Nanobody swaps against a Cytophagales two-component response regulator

The target is a two-component response regulator from Cytophagales, possibly just one domain of it: MATTFCKIVWLIDDDEVAIYIHEKIIHAQQFTEKVITYITIDESLASLQLATQSLNISFPDIIFLDMEMPGLDGWDFIAAFQNLPENVKEKCQLYMLSSSVDESDVQRARQFRDVCSFISKPLTTGVLQEIKASAASTRQ

The starting nanobody, numbered sequentially like the target: QVQLQESGGGLVQAGGSLRLSCAASGNISSRYLMGWYRQAPGKEREFVAGIINSVLYYADSVKGRFTISRDNAKNTVYLQMNSLKPEDTAVYYCAAQDVLLMKTYWGQGTQVTVSS

Structure prediction before any mutation:
Amino acid sequence: MATTFCKIVWLIDDDEVAIYIHEKIIHAQQFTEKVITYITIDESLASLQLATQSLNISFPDIIFLDMEMPGLDGWDFIAAFQNLPENVKEKCQLYMLSSSVDESDVQRARQFRDVCSFISKPLTTGVLQEIKASAASTRQ
Amino acid sequence: QVQLQESGGGLVQAGGSLRLSCAASGNISSRYLMGWYRQAPGKEREFVAGIINSVLYYADSVKGRFTISRDNAKNTVYLQMNSLKPEDTAVYYCAAQDVLLMKTYWGQGTQVTVSS
Repeated sequence: MATTFCKIVWLIDDDEVAIYIHEKIIHAQQFTEKVITYITIDESLASLQLATQSLNISFPDIIFLDMEMPGLDGWDFIAAFQNLPENVKEKCQLYMLSSSVDESDVQRARQFRDVCSFISKPLTTGVLQEIKASAASTRQ
Repeated sequence: QVQLQESGGGLVQAGGSLRLSCAASGNISSRYLMGWYRQAPGKEREFVAGIINSVLYYADSVKGRFTISRDNAKNTVYLQMNSLKPEDTAVYYCAAQDVLLMKTYWGQGTQVTVSS
């Protein structure tokens, strides 16, 4: 019986081709049981709020958040995420994705303690393996 | 400031229909998740239906029977409730949820009573 690393991953990215590619890589690594995708920050934040109510939407274990979004952007998502109760946030790992990772964005991201890492796109099998390995060592 | 005014509640027999309306006044900035919650006596308030942009959300207990819609020109959200059951009896609250601040503005509620 094959087991996955986690149950629910969110992909938040307005590029549907990137979503398709990342979803395939995530499933090929048996990383999660389910991938849920959002192409706007507005819809992802609405779903996030409803998930805190534990009704129709399961709260994600991992979020891969593209920072370059039209309208509301990845930083808007992070700020809203910070407004959630701590007991809800602590079971979710938030990863930022960007095509270009410059130092000012890295420093800005470090101001948000709920952000696990800032990752250069594309999401790779190696990055997924590192996430799995990191979780195994922290469970000690 | 967001103020919400519900209307359309009342008494209806099982199998019947009602349409709730929620007119929002004030500036609905950016994007709000507009929706409906309900609270039966002695129970916690529960989510019924919501809408943001063109995306619709429904509680499992109402899927296929209730339809949420929005008229942006009138700044109004509607809940069409069909095939009503006694267990749908509750006070129905309109909610405007600011997804950036994670803050909810509530209406005063409207009673829906479904008799057998």

Every structure and binding outcome here is a computer prediction, not a measurement.

1. The first design swaps D98L in the binder's CDR3, where the aspartate only grazes target Q49. Modelled in complex with the target, this variant is seemingly a weaker binder. Leucine finds no steady contact, and although binder M102 picks up target A80, binder L100 loses its backbone hydrogen bond to target N83. The swap may disturb how the loop sits.

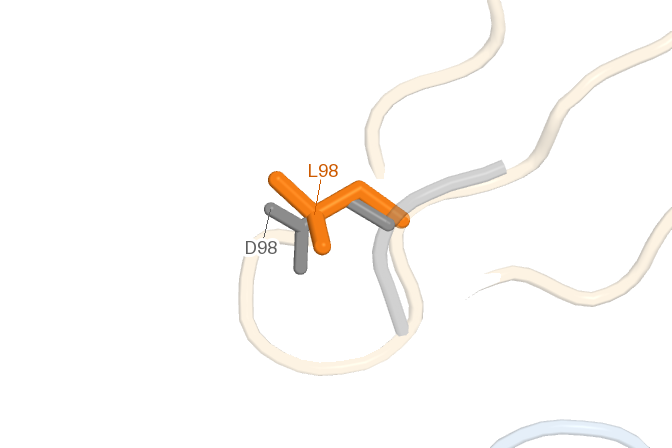
D98L, with no target residue near enough to draw; close-ups show the old side chain in gray, the new one in orange and target residues in blue. Only one of the repeated predictions is pictured each time, with dashes for its possible hydrogen bonds; the text follows the consensus of the predictions, so the two can differ.

2. L33N changes a CDR1 leucine that rests against target A46 and L50. The predicted consequence is greatly weakened binding. The model cannot place this design with confidence. A polar amide is probably a poor partner for that nonpolar patch of helix.

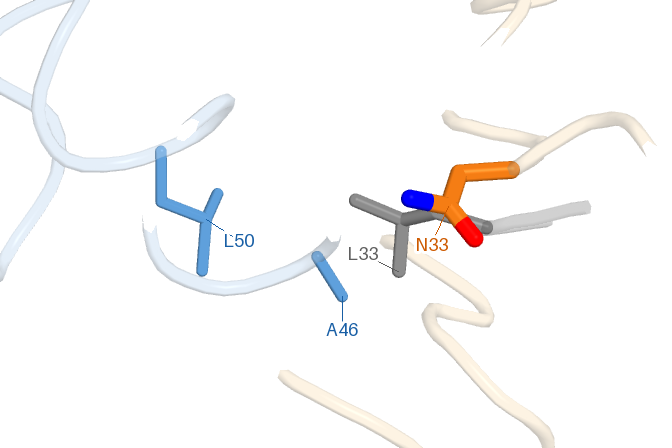
L33N with target A46 and L50.

3. This design combines S30K, Y57V and L101Y. Binder S30 has no steady contact, and L101 just brushes target N83. Binder Y57, in CDR2, lies against target A46, L50 and I57 and hydrogen-bonds to S47 and the E43 backbone. What the trio does, basically, is sharply reduce predicted binding. No reliable pose emerges. Losing the broad ring at 57 is a plausible cause, but the swaps cannot be separated.

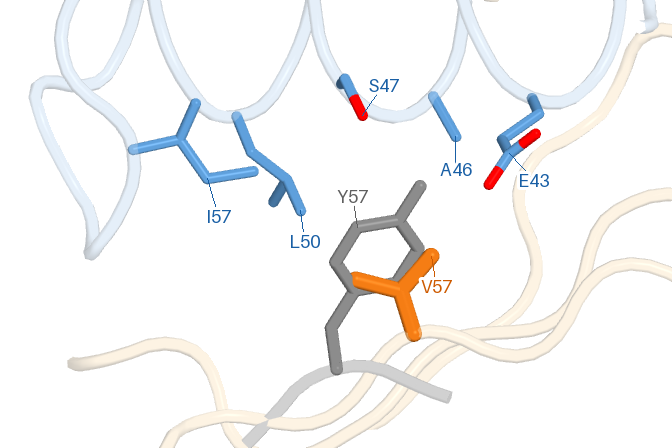
Y57V with target E43, A46, S47, L50 and I57.

4. V99I lengthens a CDR3 side chain that sits on target L45 and A46. With this swap, the complex is predicted to form more readily. Isoleucine keeps those partners and reaches target D42. Binder M102 gains target L45 and A80, while binder L100 lets go of target D76. The extra carbon likely fills the space more snugly, and this design becomes the parent sequence.

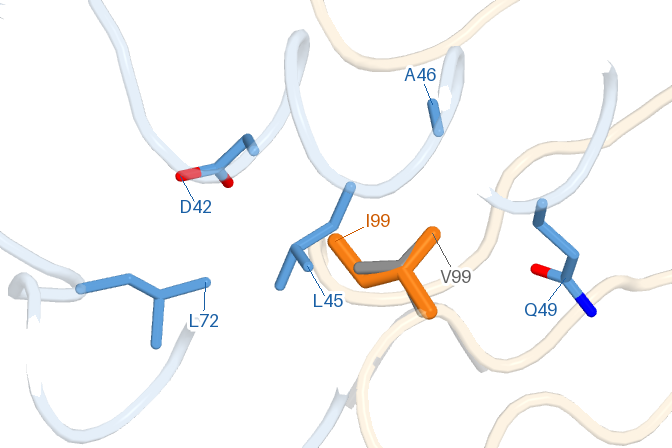
V99I with target D42, L45, A46, Q49 and L72.

5. N53D alters a CDR2 asparagine that hydrogen-bonds to target D42. If it is applied, binding is expected to go down. The aspartate makes no steady contact, and binder Y57 slips off target I57. The likely trouble is that a hydrogen-bond donor has become a negative charge beside an acidic target residue.

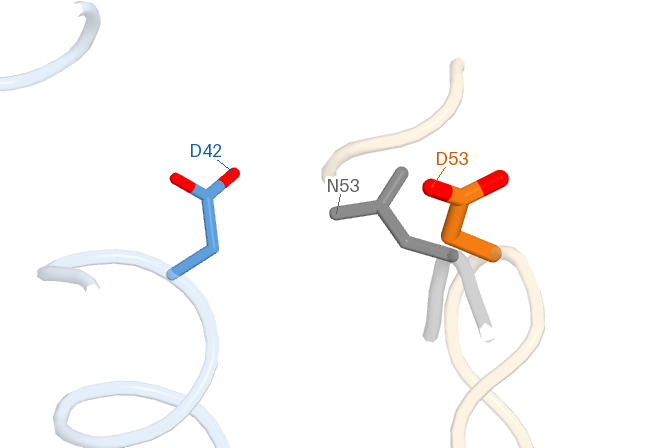
N53D with target D42.

6. T104L replaces a CDR3 threonine that hydrogen-bonds to target Q53. In the model, this variant looks like a weaker binder. Leucine only skims target Q49 and Q53. It has no hydroxyl to offer these glutamines and apparently gains too little packing to compensate.

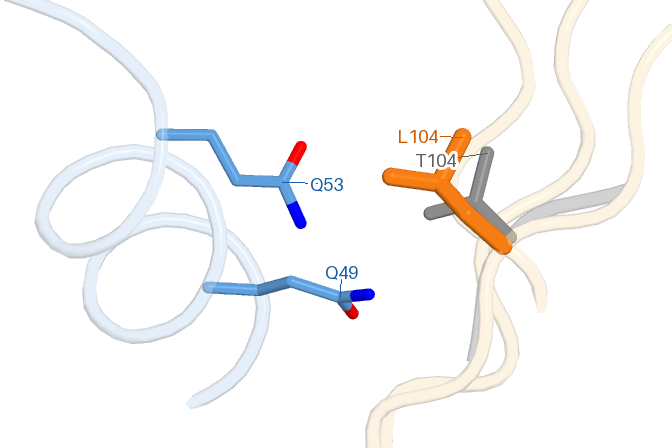
T104L with target Q49 and Q53.

7. L101G removes the CDR3 side chain that brushes target N83. The computed consequence is weakened binding. Glycine stays marginal, but contacts shift elsewhere. Backbone hydrogen bonds appear from binder F47 to target S54 and N56, and from binder K103 to target Q49. Binder Y37 and N53 lose their hydrogen bonds to target Q53 and D42, respectively, and binder I52 leaves target A46. Glycine may make the loop too flexible.

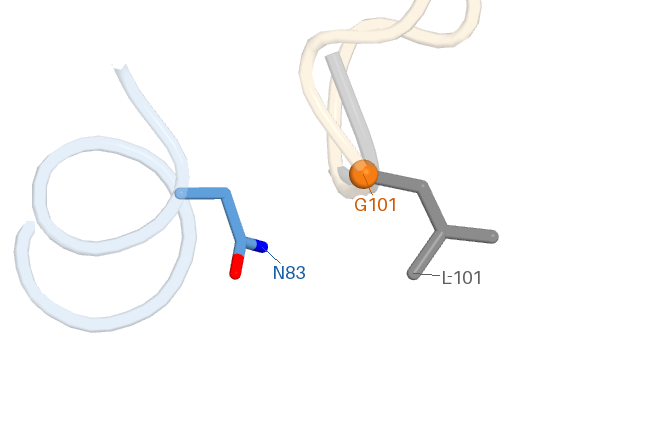
L101G with target N83.

8. I99W puts tryptophan where the binder's isoleucine nestles against target D42, L45 and A46. What this does, basically, is cut predicted binding severely. The model finds no convincing pose. Since valine and isoleucine both fit, the indole ring is probably too large for the space.

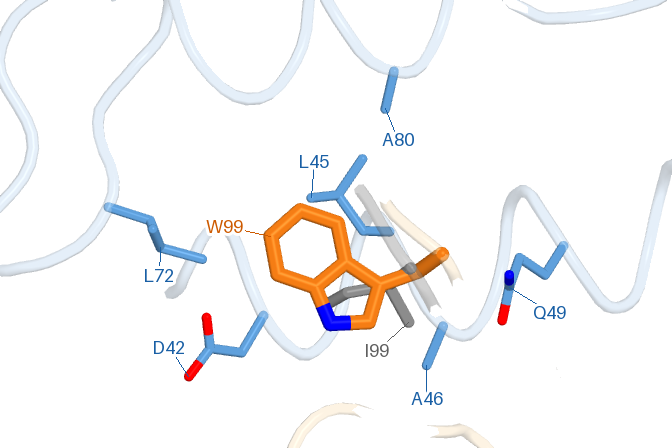
I99W with target D42, L45, A46, Q49, L72 and A80.

9. Next is L101Y alone, again at the binder leucine that grazes target N83. Upon this swap, the modelled complex forms less readily. Tyrosine engages N83 no better, and binder M102 loses target L45 and A80. The ring may cost something indirectly, by shifting its neighbour.

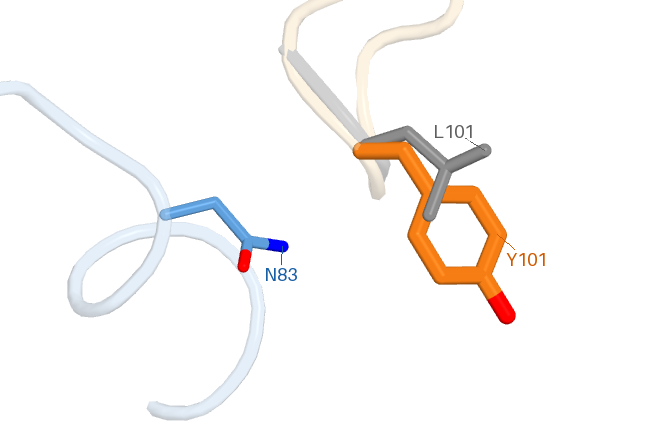
L101Y with target N83.

10. R31F changes a CDR1 arginine with no steady target contact. If it goes in, predicted binding goes up. Phenylalanine settles against target L72, plausibly covering nonpolar surface that the charged arginine leaves unused. The binder's framework adjusts too: E44 meets target L55, R45 hydrogen-bonds to target Q53, and F47 makes a backbone hydrogen bond to target S54. Binder Y37 and N53 give up their hydrogen bonds, and binder I52 eases off target A46. This is now the parent sequence.

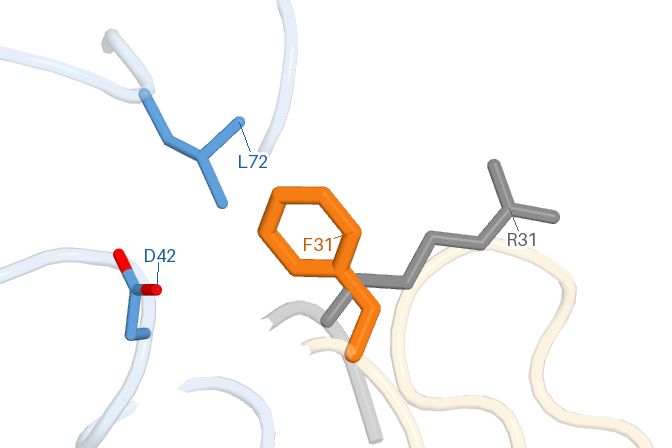
R31F with target D42 and L72.

11. Q97N shortens a CDR3 glutamine lying against target Q49. The modelled variant is seemingly no different as a binder. Asparagine keeps Q49 and hydrogen-bonds to target Q53, as do binder Y37 and T104, while binder V55 meets target E43. However, the framework contacts gained with R31F disappear. It looks like an even trade, and the parent sequence stays.

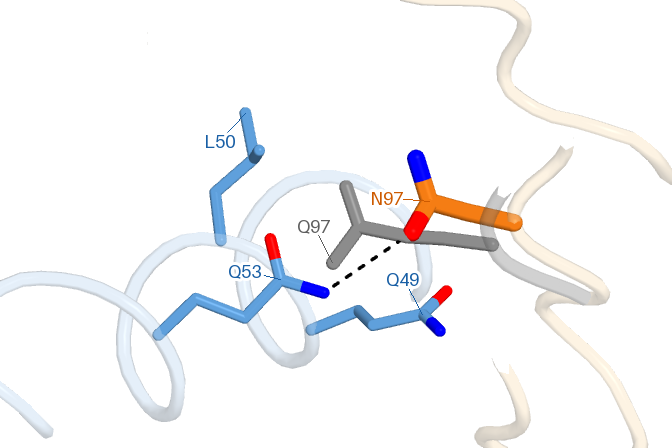
Q97N with target Q49, L50 and Q53.

12. L101N puts an amide in place of the binder leucine at the fringe of target N83. The expected consequence is essentially preserved binding. Asparagine is just as peripheral, and binder R45 loses its hydrogen bond to target Q53. Perhaps a medium-sized residue suits the loop better than glycine or tyrosine, though those were tested on an earlier parent sequence. The swap is not kept.

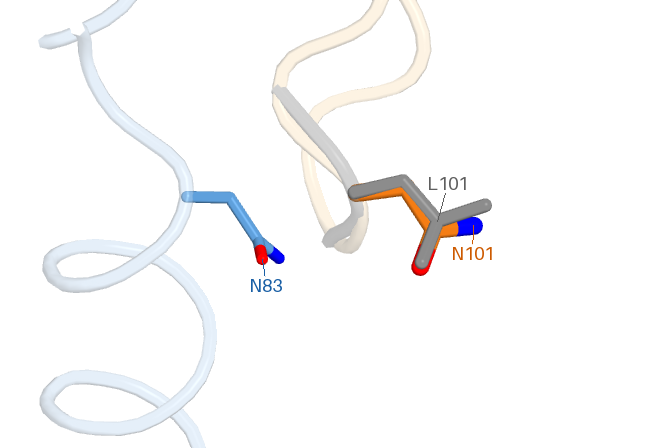
L101N with target N83.

13. Y57F takes the hydroxyl off the CDR2 tyrosine, which in the current parent sequence rests on target A46 and L50 without its original hydrogen bonds. Basically, this leaves predicted binding where it was. Phenylalanine keeps that packing, and both it and binder V55 touch target E43. The ring seems to matter more than the hydroxyl. The parent sequence is unchanged.

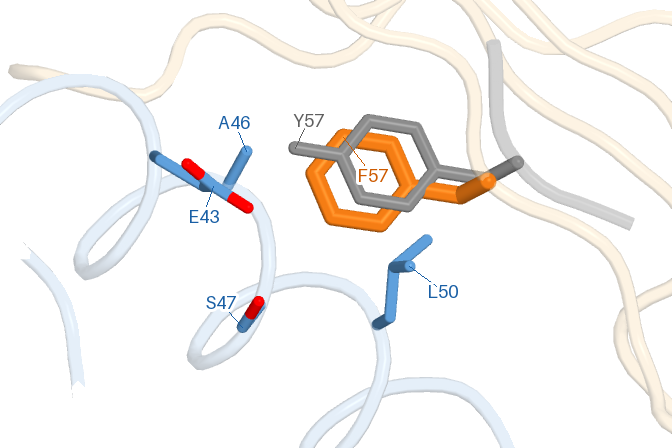
Y57F with target E43, A46, S47 and L50.

14. This design combines F31K, Y57I and L100I. In the parent sequence, F31 covers target L72, Y57 covers target A46 and L50, and the L100 backbone hydrogen-bonds to target N83. With these swaps, the complex is predicted to form far less readily. Lysine hardly reaches L72, the isoleucine at 57 holds only L50, and binder F47 loses target I57. Binder I100 keeps the backbone bond, and binder N53 and V55 regain target D42 and E43. Removing both aromatic rings is the likely cost, though no swap is isolated.

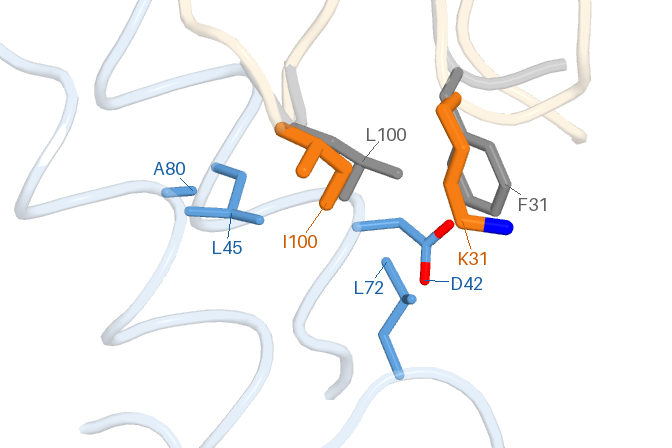
L100I and F31K with target D42, L45, L72 and A80.

15. D98Q, I99Y and L101N all fall in CDR3. Here binder D98 makes a backbone hydrogen bond to target Q49, I99 sits on target D42, L45 and A46, and L101 grazes target N83. If all are applied, binding is expected to drop steeply. The model gives no trustworthy pose. L101N is tolerated alone, and the tryptophan result makes a bulky ring at 99 the main suspect, but D98Q may contribute.

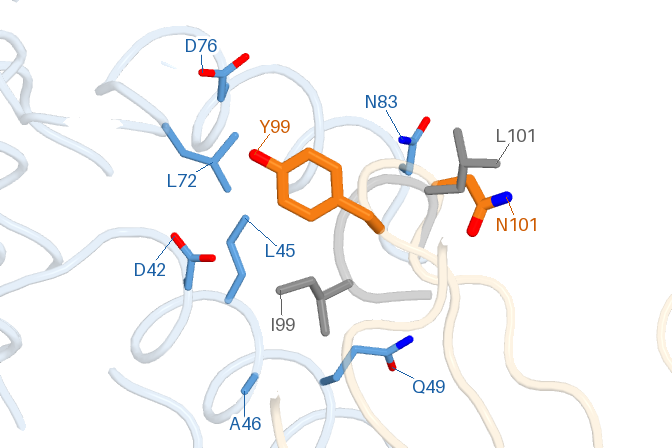
I99Y and L101N, laid onto the parent sequence's pose, with target D42, L45, A46, Q49, L72, D76 and N83.

16. This design combines I52L and Y57F in CDR2 with K103I in CDR3. Binder I52 only skims target A46, Y57 lies on target A46 and L50, and K103 is in faint contact with target Q49. Modelled with the target, the variant is seemingly a stronger binder. Leucine 52 now leans on target D42, binder F57 and V55 add target E43, and isoleucine 103 remains marginal. Binder R45 loses its hydrogen bond to target Q53. Y57F alone is neutral, so the gain presumably needs one or both of the other swaps. All three are kept.

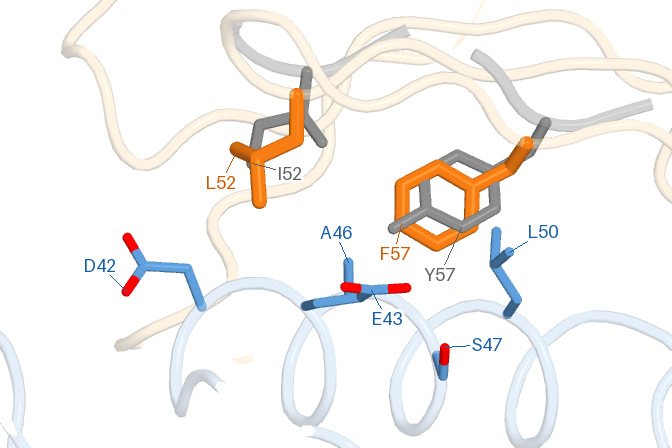
Y57F and I52L with target D42, E43, A46, S47 and L50.

That design is the best overall. It carries R31F, I52L, Y57F, V99I and K103I, has a confidently modelled interface, and is predicted to bind far better than the starting nanobody.

Its sequence: QVQLQESGGGLVQAGGSLRLSCAASGNISSFYLMGWYRQAPGKEREFVAGILNSVLFYADSVKGRFTISRDNAKNTVYLQMNSLKPEDTAVYYCAAQDILLMITYWGQGTQVTVSS

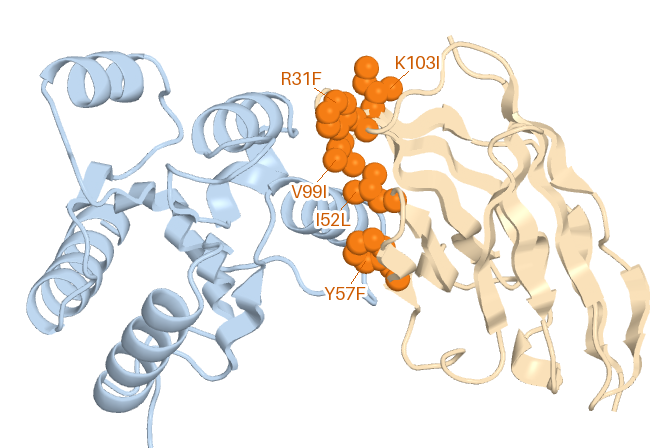
The final complex, with the target in pale blue, the binder in pale orange and the side chains that differ from the start as orange spheres.

For this target, the predictions favor nonpolar side chains fitted along the helix from D42 to Q53. Target A46 and L50 suit leucine at binder position 33 and an aromatic ring at 57, with or without a hydroxyl. Binder 99 does best with isoleucine against target D42, L45 and A46, and binder 31 benefits from phenylalanine on target L72.

Binder M102 spans target L45, L48, Q49, A80, N83 and L84, while framework F47 covers target L50 and I57. Neither is swapped, so their importance is inferred from contacts alone. The same goes for the backbone hydrogen bond from binder 100 to target N83, whose loss is never tested in isolation. At the polar edges, the predictions favor keeping binder N53, D98 and T104, and either glutamine or asparagine works at 97.

The predictions argue against a polar residue at binder 33, large rings at 99, an acid at 53 beside target D42, and glycine or tyrosine at 101. Branched aliphatic residues at 57 also look risky, though they appear only in combinations. Extra hydrophobicity seems to help where it meets matching target surface, and leucine at 98 or 104, which finds none, lowers predicted binding.